Engineer: What is the target?

Analyst: It is a YrbI-family 3-deoxy-D-manno-octulosonate 8-phosphate phosphatase from Porphyromonadaceae, possibly just one domain. The site combines helical residues with neighbouring loops. All structures and binding changes here are computed, not measured.

Engineer: The target sequence is MSSIPFDLSKIRAFVLDMDGVVSATVSPIGPDGMPMRTVNVKDGYAMQYAVKQGYTLAVISGGASEAMTQRFHQLGAKHVYMRVSDKAAQLDILCQEAGITPDQIAYIGDDIPDIPIMKLVALPCAPADAAPEVKSIATYISLCDGGYGVVRDVIEQTLRANGQWSLSAGFGW

The starting design, a 78-residue minibinder, is SRLIEELERQIRAVNRNRLRAREVYRRREEEARAAGASEEEVRRIWLEGIAVSMQFIDQLERLNNQRFAAKEELEAAQ

This is the structural model for those sequences.
């Protein structure tokens, strides 16, 4: 088991890239010419559970998907930003809107556009199949590939460390 | 179990060294900027740091593969 080498009591927010993190790095192209993005139901459980425990859940993506936006909202993500070209600038907006600071954020990113935002947050994380440059600046490198459990890996470890991962809270799922 | 525990200890040690190296290169970038280094010079330090990090990351991958193999052998023997 790979442990996150960070004081997880400081984390109050999970900020996620979409492609290569929440969704798999490889996706088929749909009839409309857009990626048919994947969903991971175990990640989804963890995302919704974190929101129920009072954590901020946000998505910052350079891509766009109405379907994925709706899913993130259904999971309780209040802050879903699509078509973002400057993720570091978007982080500043998120912090103002959510009342959080970078010192409270775990960010999961997988590719070059994630580097500026990863340098700003307290806990930069990367999936196993992230770009070398991204893994090089990550505090935590998950054993899970993007779309295959990295989101739940980070969330579950954080909530367990804070005594917030319990079966009773999941009963009403 | 002793082999798995030893591999896990080695993984933690390599990861600590990776993070120490990351801090060394972060500091070298800061010092270079304070000394008036060009963005090209700072980029060279950053690329050097990536190369060092990847050596540790490659080592972590090898150790994790050995740990998975050891866990599979233990499970098969039960």
């Amino acid at each position: 088991m790979s442990s996150i080498p960070f004081d997880l009591s400081k984390i109050r927010a999970f900020v996620l890239d979409m492609d290569g993190v929440v969704s798999a790095t490889v996706s088929p192209i749909g009839p409309d010419g857009m990626p048919m993005r994947t969903v991971n139901v175990k990640d989804g459980y963890a995302m919704q559970y974190a929101v129920k425990q009072g954590y901020t859940l946000a998505v910052i993506s350079g891509g766009a998907s109405e379907a994925m936006t709706q899913r993130f909202h259904q999971l309780g993500a209040k802050h879903v930003y699509m078509r973002v070209s400057d993720k570091a600038a978007q982080l500043d907006i998120l912090c103002q809107e959510a009342g959080i600071t970078p010192d409270q954020i775990a960010y999961i990113g997988d590719d070059i556009p994630d580097i500026p935002i990863m340098k700003l947050v307290a806990l930069p994380c990367a999936p196993a199949d992230a770009a070398p440059e991204v893994k090089s600046i990550a505090t935590y490198i998950s054993l899970c590939d993007g779309g295959y459990g990295v989101v739940r890996d980070v969330i579950e470890q954080t909530l367990r460390a804070n005594g917030q991962w319990s079966l009773s809270a999941g009963f009403g799922w | 179990s002793r082999l798995i525990e030893e591999l896990e200890r080695q993984i933690r040690a390599v990861n600590r060294n990776r993070l120490r190296a990351r801090e060394v290169y972060r500091r070298r970038e800061e010092e270079a900027r304070a000394a008036g280094a060009s963005e090209e010079e700072v980029r060279r330090i950053w690329l050097e740091g990536i190369a060092v990090s990847m050596q540790f990351i490659d080592q972590l991958e090898r150790l994790n593969n050995q740990r998975f193999a050891a866990k599979e052998e233990l499970e098969a023997a039960q």

What does E61D+K71P do to binding?

Analyst: The predicted effect is neutral. In the binder's second helix, the shorter Asp61 loses the salt bridge to target Lys135, and Pro71 gives up a faint touch on target Met1. Binder Phe68 gains contact with target Leu143, perhaps compensating. Neither swap is kept.

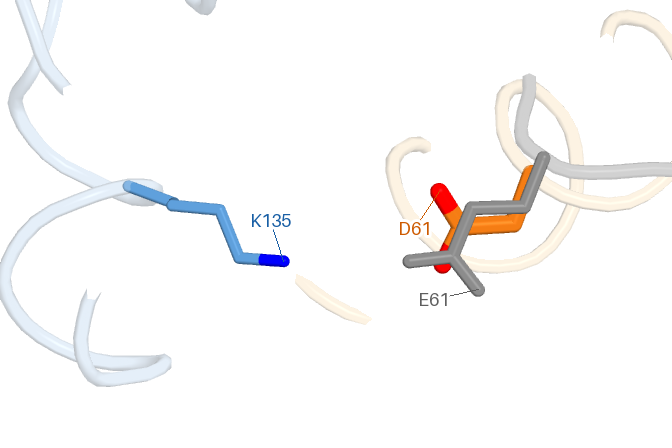
E61D near target Lys135, with the old side chain gray, the new one orange and target residues blue. These views use one predicted model apiece and draw its polar contacts as dashes; the description keeps to bonds found in a majority of the models.

Engineer: Does binding get better or worse with I57D?

Analyst: Much worse, by prediction. Ile57, in the second helix, packs against target Lys135 and Ile141. Aspartate forms a salt bridge with Lys135, but loses Ile141, and binder Glu61 loses its own bridge. Trading one ion pair for another apparently cannot repay the lost hydrophobic packing.

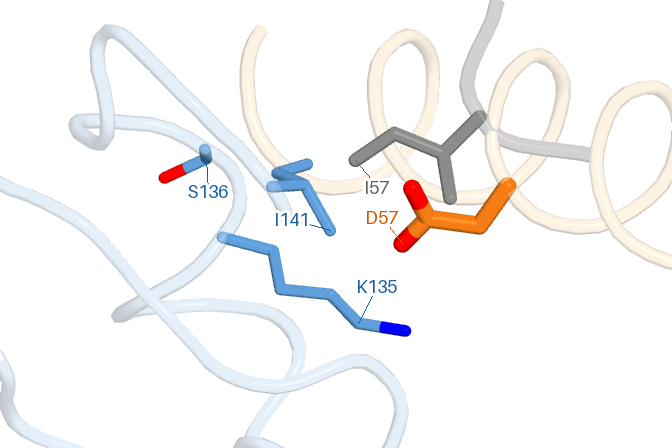
I57D with target Lys135, Ser136 and Ile141.

Engineer: Does M54D outperform the working design?

Analyst: No, it is predicted to fall far short. Met54, on the same helix, rests against target Pro132, whereas the variant cannot be placed reliably. A short, negative side chain may be costly beside that nonpolar ring and target Glu133.

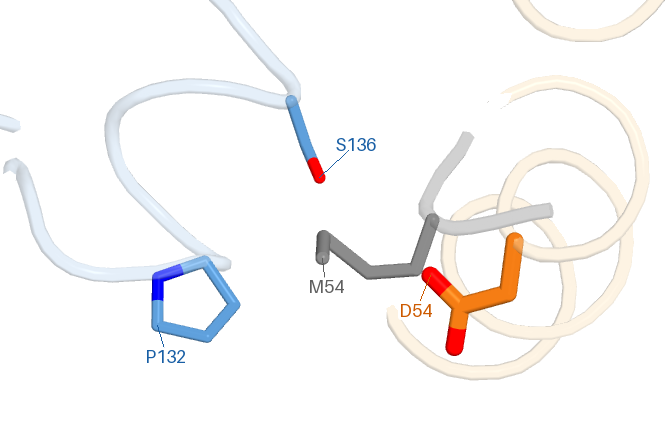
M54D overlaid on the earlier pose, with target Pro132 and Ser136.

Engineer: Should R18V+L19H count as a gain in binding?

Analyst: No, it is a large predicted loss. In the first helix, Arg18 hydrogen-bonds to the target backbone at Lys135, Ala138 and Thr139 and lies against Ile141, while Leu19 contacts target Pro5 and Thr139. Valine cannot make those bonds, and histidine is more polar than leucine. No convincing arrangement emerges, and either swap could be responsible.

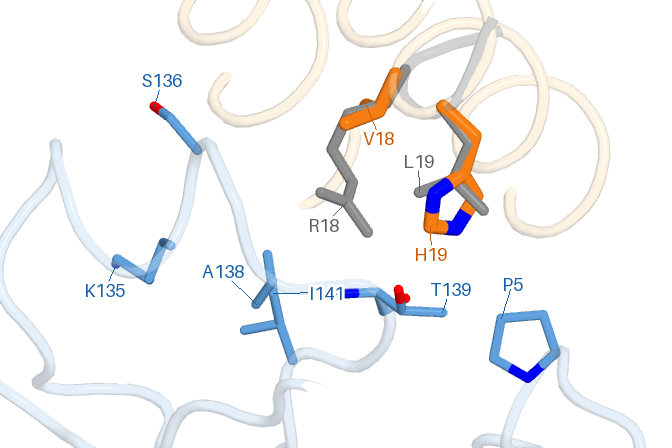
R18V+L19H overlaid on the earlier pose, with target Pro5, Lys135, Ala138, Thr139 and Ile141.

Engineer: Does E23D+I50V weaken or strengthen binding?

Analyst: It strengthens predicted binding, and this becomes the working design. Ile50, in the second helix, touches only target Glu133; valine also meets Pro132 and Ser136, perhaps because it nestles closer. Binder Arg22 loses a backbone bond to target Ala138. Position 23 has no lasting contact either way, but the swaps come together, so neither earns sole credit.

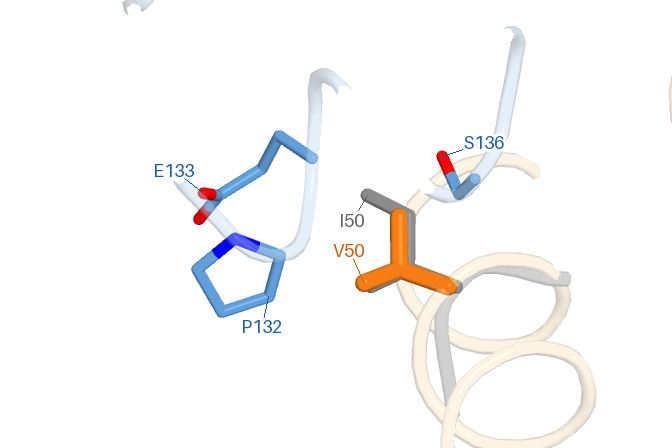
I50V with target Pro132, Glu133 and Ser136.

Engineer: Is binding impaired by L19T?

Analyst: Yes, severely in the prediction, which finds no dependable placement. Threonine is shorter and more polar, so it probably cannot replace leucine's packing against target Pro5 and Thr139.

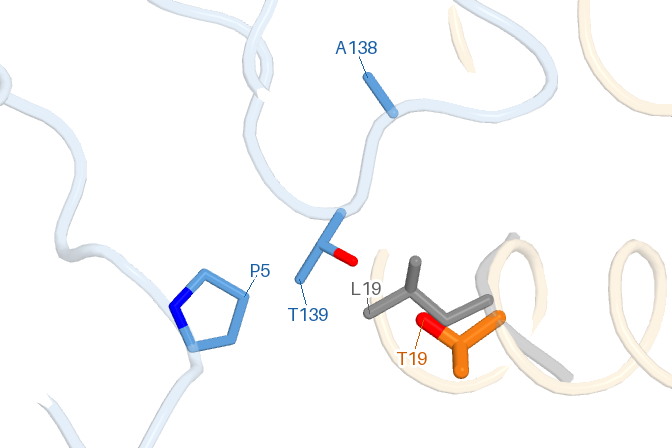
L19T with target Pro5, Ala138 and Thr139.

Engineer: What effect does E29H have?

Analyst: Essentially none is predicted, so Glu29 stays. It only grazes target Lys119 from the first helix, and histidine makes no stable contact. Binder Arg26 and Trp46 gain packing on target Lys119 and Ile137, respectively, while binder Arg18 loses its bond to Lys135. These shifts may cancel.

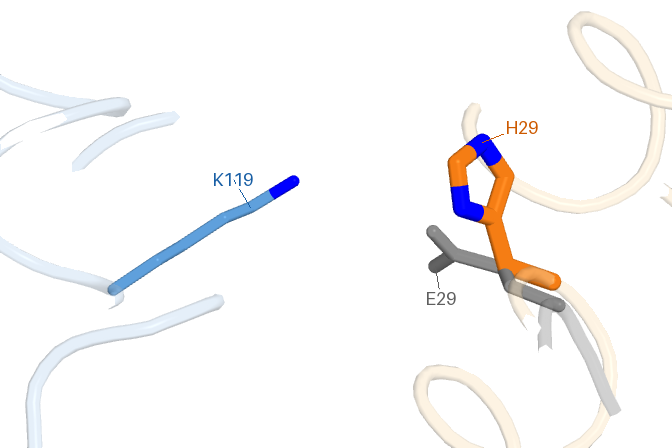
E29H near target Lys119.

Engineer: Is V50I+N64I better or worse?

Analyst: Worse, according to the prediction. Restoring isoleucine at 50 keeps target Glu133 but forfeits Pro132 and Ser136. Farther along that helix, position 64 touches target Leu143 with either side chain. This fits a preference for valine at 50, though Ile64 could contribute to the loss.

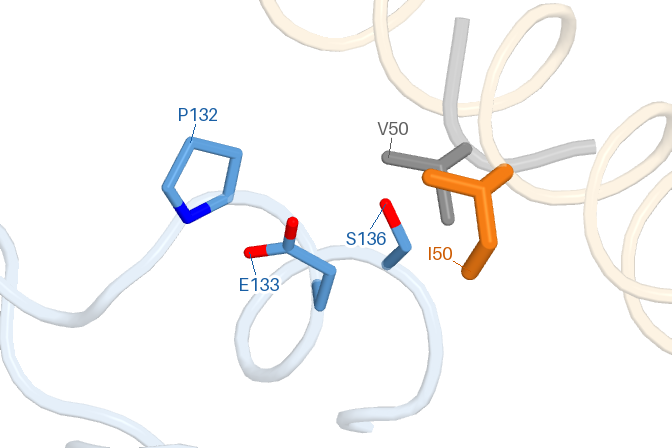
V50I with target Pro132, Glu133 and Ser136.

Engineer: Does E8M+R26V beat the working design?

Analyst: No, they are predicted to be on par, and the swaps are dropped. In the first helix, Met8 brushes target Met1 where glutamate made no steady contact. Val26 gives up arginine's faint contacts with target Lys119 and Ile137. Little seems at stake either way.

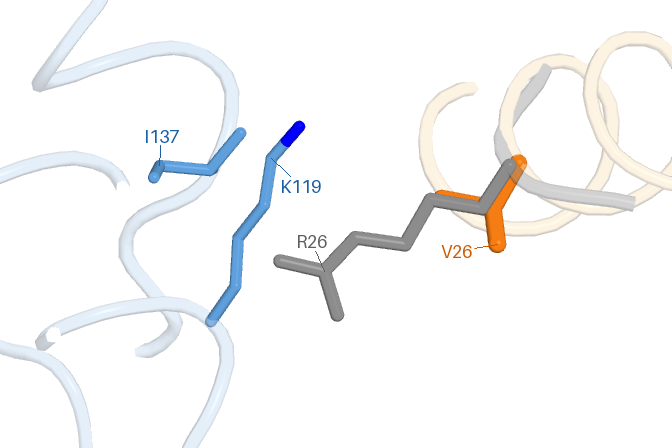
R26V near target Lys119 and Ile137.

Engineer: Does R18E gain binding?

Analyst: No, predicted binding falls sharply. The binder adopts a different pose, with Glu18 forming a salt bridge to target Lys52. Arginine donates hydrogen bonds to backbone carbonyls and glutamate cannot, which probably removes an anchor for the original pose.

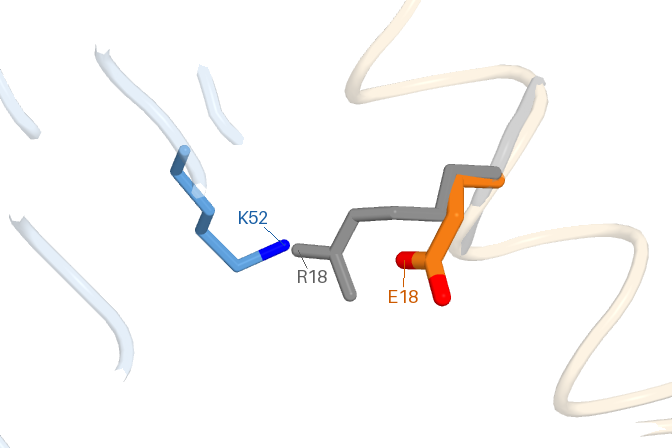
R18E with target Lys52, the old binder overlaid on the new pose.

Engineer: Does W46F strengthen or weaken binding?

Analyst: It strengthens the modelled binding and joins the working design. Trp46, in the second helix, contacts target Ile115 and Glu133; phenylalanine keeps only Glu133. Binder Arg26 now packs against target Lys119, while binder Arg18 loses its bond to Lys135. The smaller ring may let the helices settle better, though the contacts alone don't explain the gain.

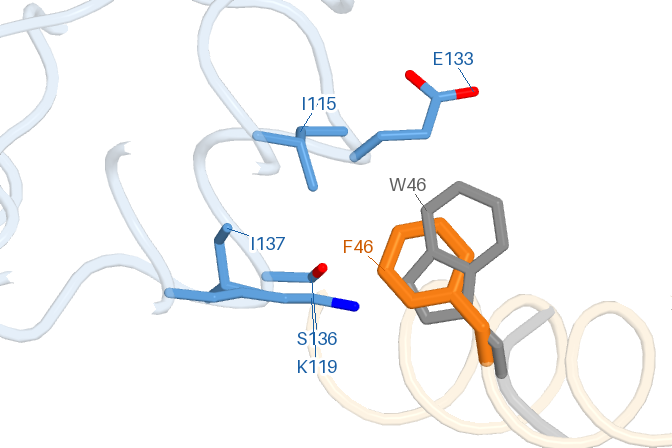
W46F with target Ile115, Lys119, Glu133, Ser136 and Ile137.

Engineer: With Phe46 in place, does L19T impair binding?

Analyst: Yes, the prediction is worse, though less drastically than before. Thr19 loses target Pro5 and Thr139, and binder Arg22 loses contact with target Ser136. Binder Arg18 regains its Lys135 bond, but that apparently cannot replace leucine's packing.

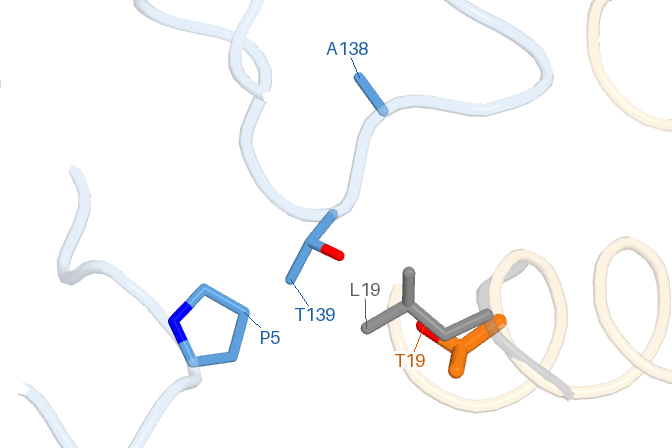
L19T beside target Pro5, Ala138 and Thr139.

Engineer: What is the effect of R22G?

Analyst: Negative, as predicted binding drops. From the first helix, Arg22 packs against target Ser136 and Ile137 and hydrogen-bonds to Thr139 and the Ile137 backbone. Glycine does none of this and may loosen the helix. Binder Arg26 also loses its packing and backbone bond with target Lys119.

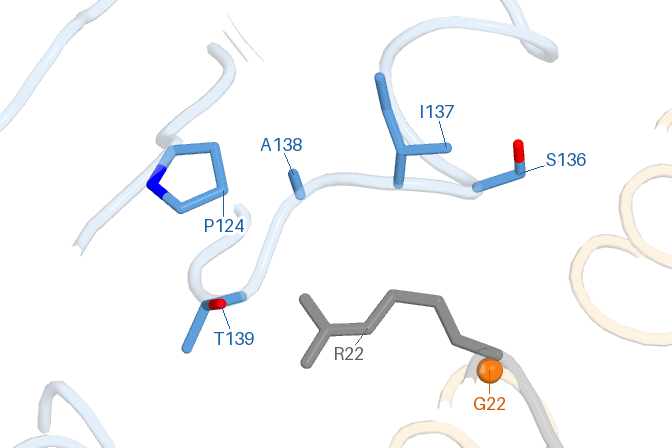
R22G with target Pro124, Ser136, Ile137, Ala138 and Thr139.

Engineer: Is binding better or worse with M54K?

Analyst: Most likely neither, by prediction, so Met54 stays. Lysine loses the contact with target Pro132, while binder Arg18 regains its Lys135 bond. That packing therefore looks dispensable here, suggesting that aspartate's earlier trouble comes from its negative charge or short shape.

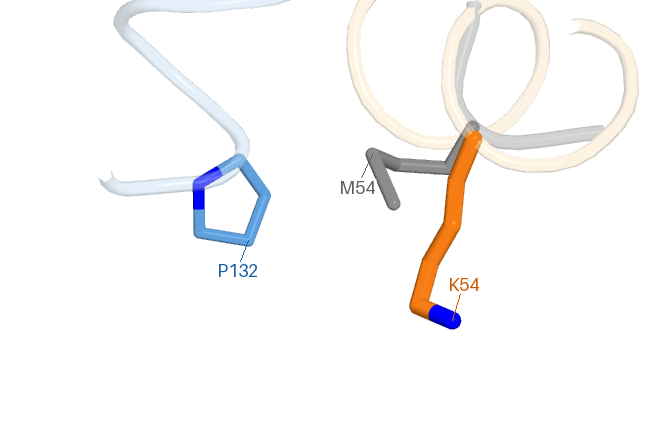
M54K near target Pro132.

Engineer: Does R22Y+R26K outperform the working design?

Analyst: No, it is predicted to underperform. Tyr22 still touches target Ile137 but loses Ser136 and both hydrogen bonds. Lys26 keeps the positive charge yet loses hold of target Lys119. Binder Phe46 gains contact with Ile137, but packing seems a poor substitute for the arginines' bonds. The two swaps' shares can't be separated.

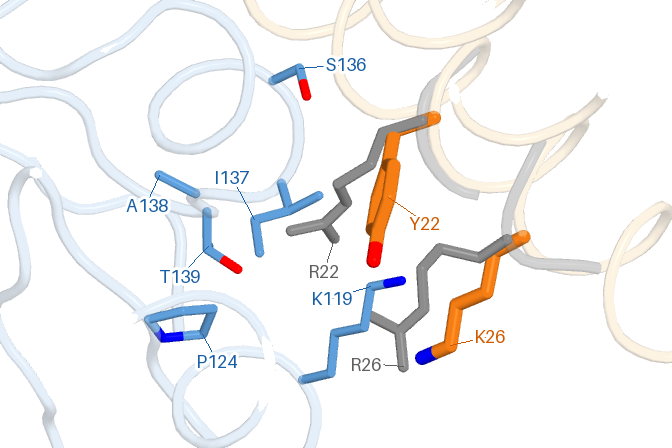
R22Y+R26K with target Lys119, Pro124, Ser136, Ile137, Ala138 and Thr139.

Engineer: Is R22H+F46D a gain in binding?

Analyst: No, the predicted loss is large. His22 keeps only target Ile137, and Asp46 loses target Glu133, which may repel it. Binder Leu19 and Arg26 lose target Pro5 and Lys119, respectively. Binder Arg18 bonding to Lys135 and Asn64 touching Leu143 don't appear to compensate. Either swap, or both, could drive the drop.

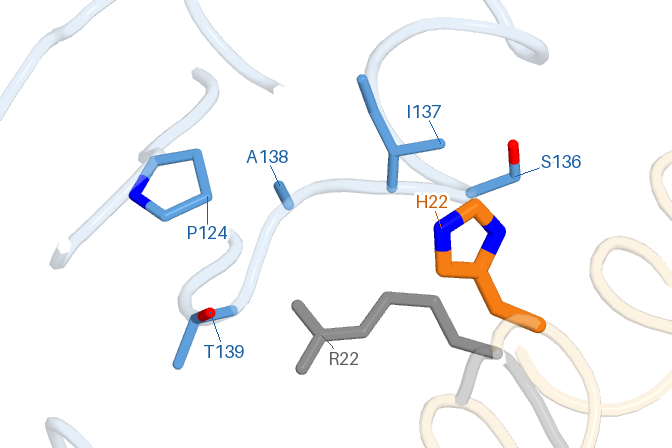
R22H with target Pro124, Ser136, Ile137, Ala138 and Thr139.

Engineer: Which design is best overall?

Analyst: The one carrying E23D+W46F+I50V, which is predicted to bind far better than the start, with a confidently modelled interface. Its sequence is SRLIEELERQIRAVNRNRLRARDVYRRREEEARAAGASEEEVRRIFLEGVAVSMQFIDQLERLNNQRFAAKEELEAAQ

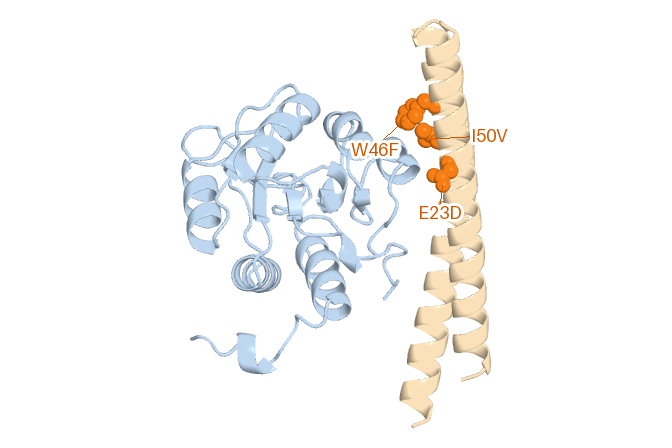
The final complex, with the target pale blue, the binder pale orange and side chains that differ from the start as orange spheres.

Engineer: What does this target want from a binder?

Analyst: The predictions favor arginines at binder positions 18 and 22, hydrogen-bonding along the target's Ile137 to Thr139 stretch, mostly to its backbone. They also favor hydrophobic packing by Leu19 against target Pro5 and Thr139, and by Ile57 against Lys135 and Ile141. Facing target Pro132, Glu133 and Ser136, moderate size seems best: phenylalanine over tryptophan at 46, and probably valine over isoleucine at 50.

Binder Arg26 and Glu29 end up engaging target Lys119, Glu29 through a salt bridge, though both tolerate replacement before Phe46 arrives. Position 54 accepts methionine or lysine. The predictions disfavor acids at 18, 54, 57 and possibly 46, threonine at 19, and giving up Arg22's hydrogen bonds.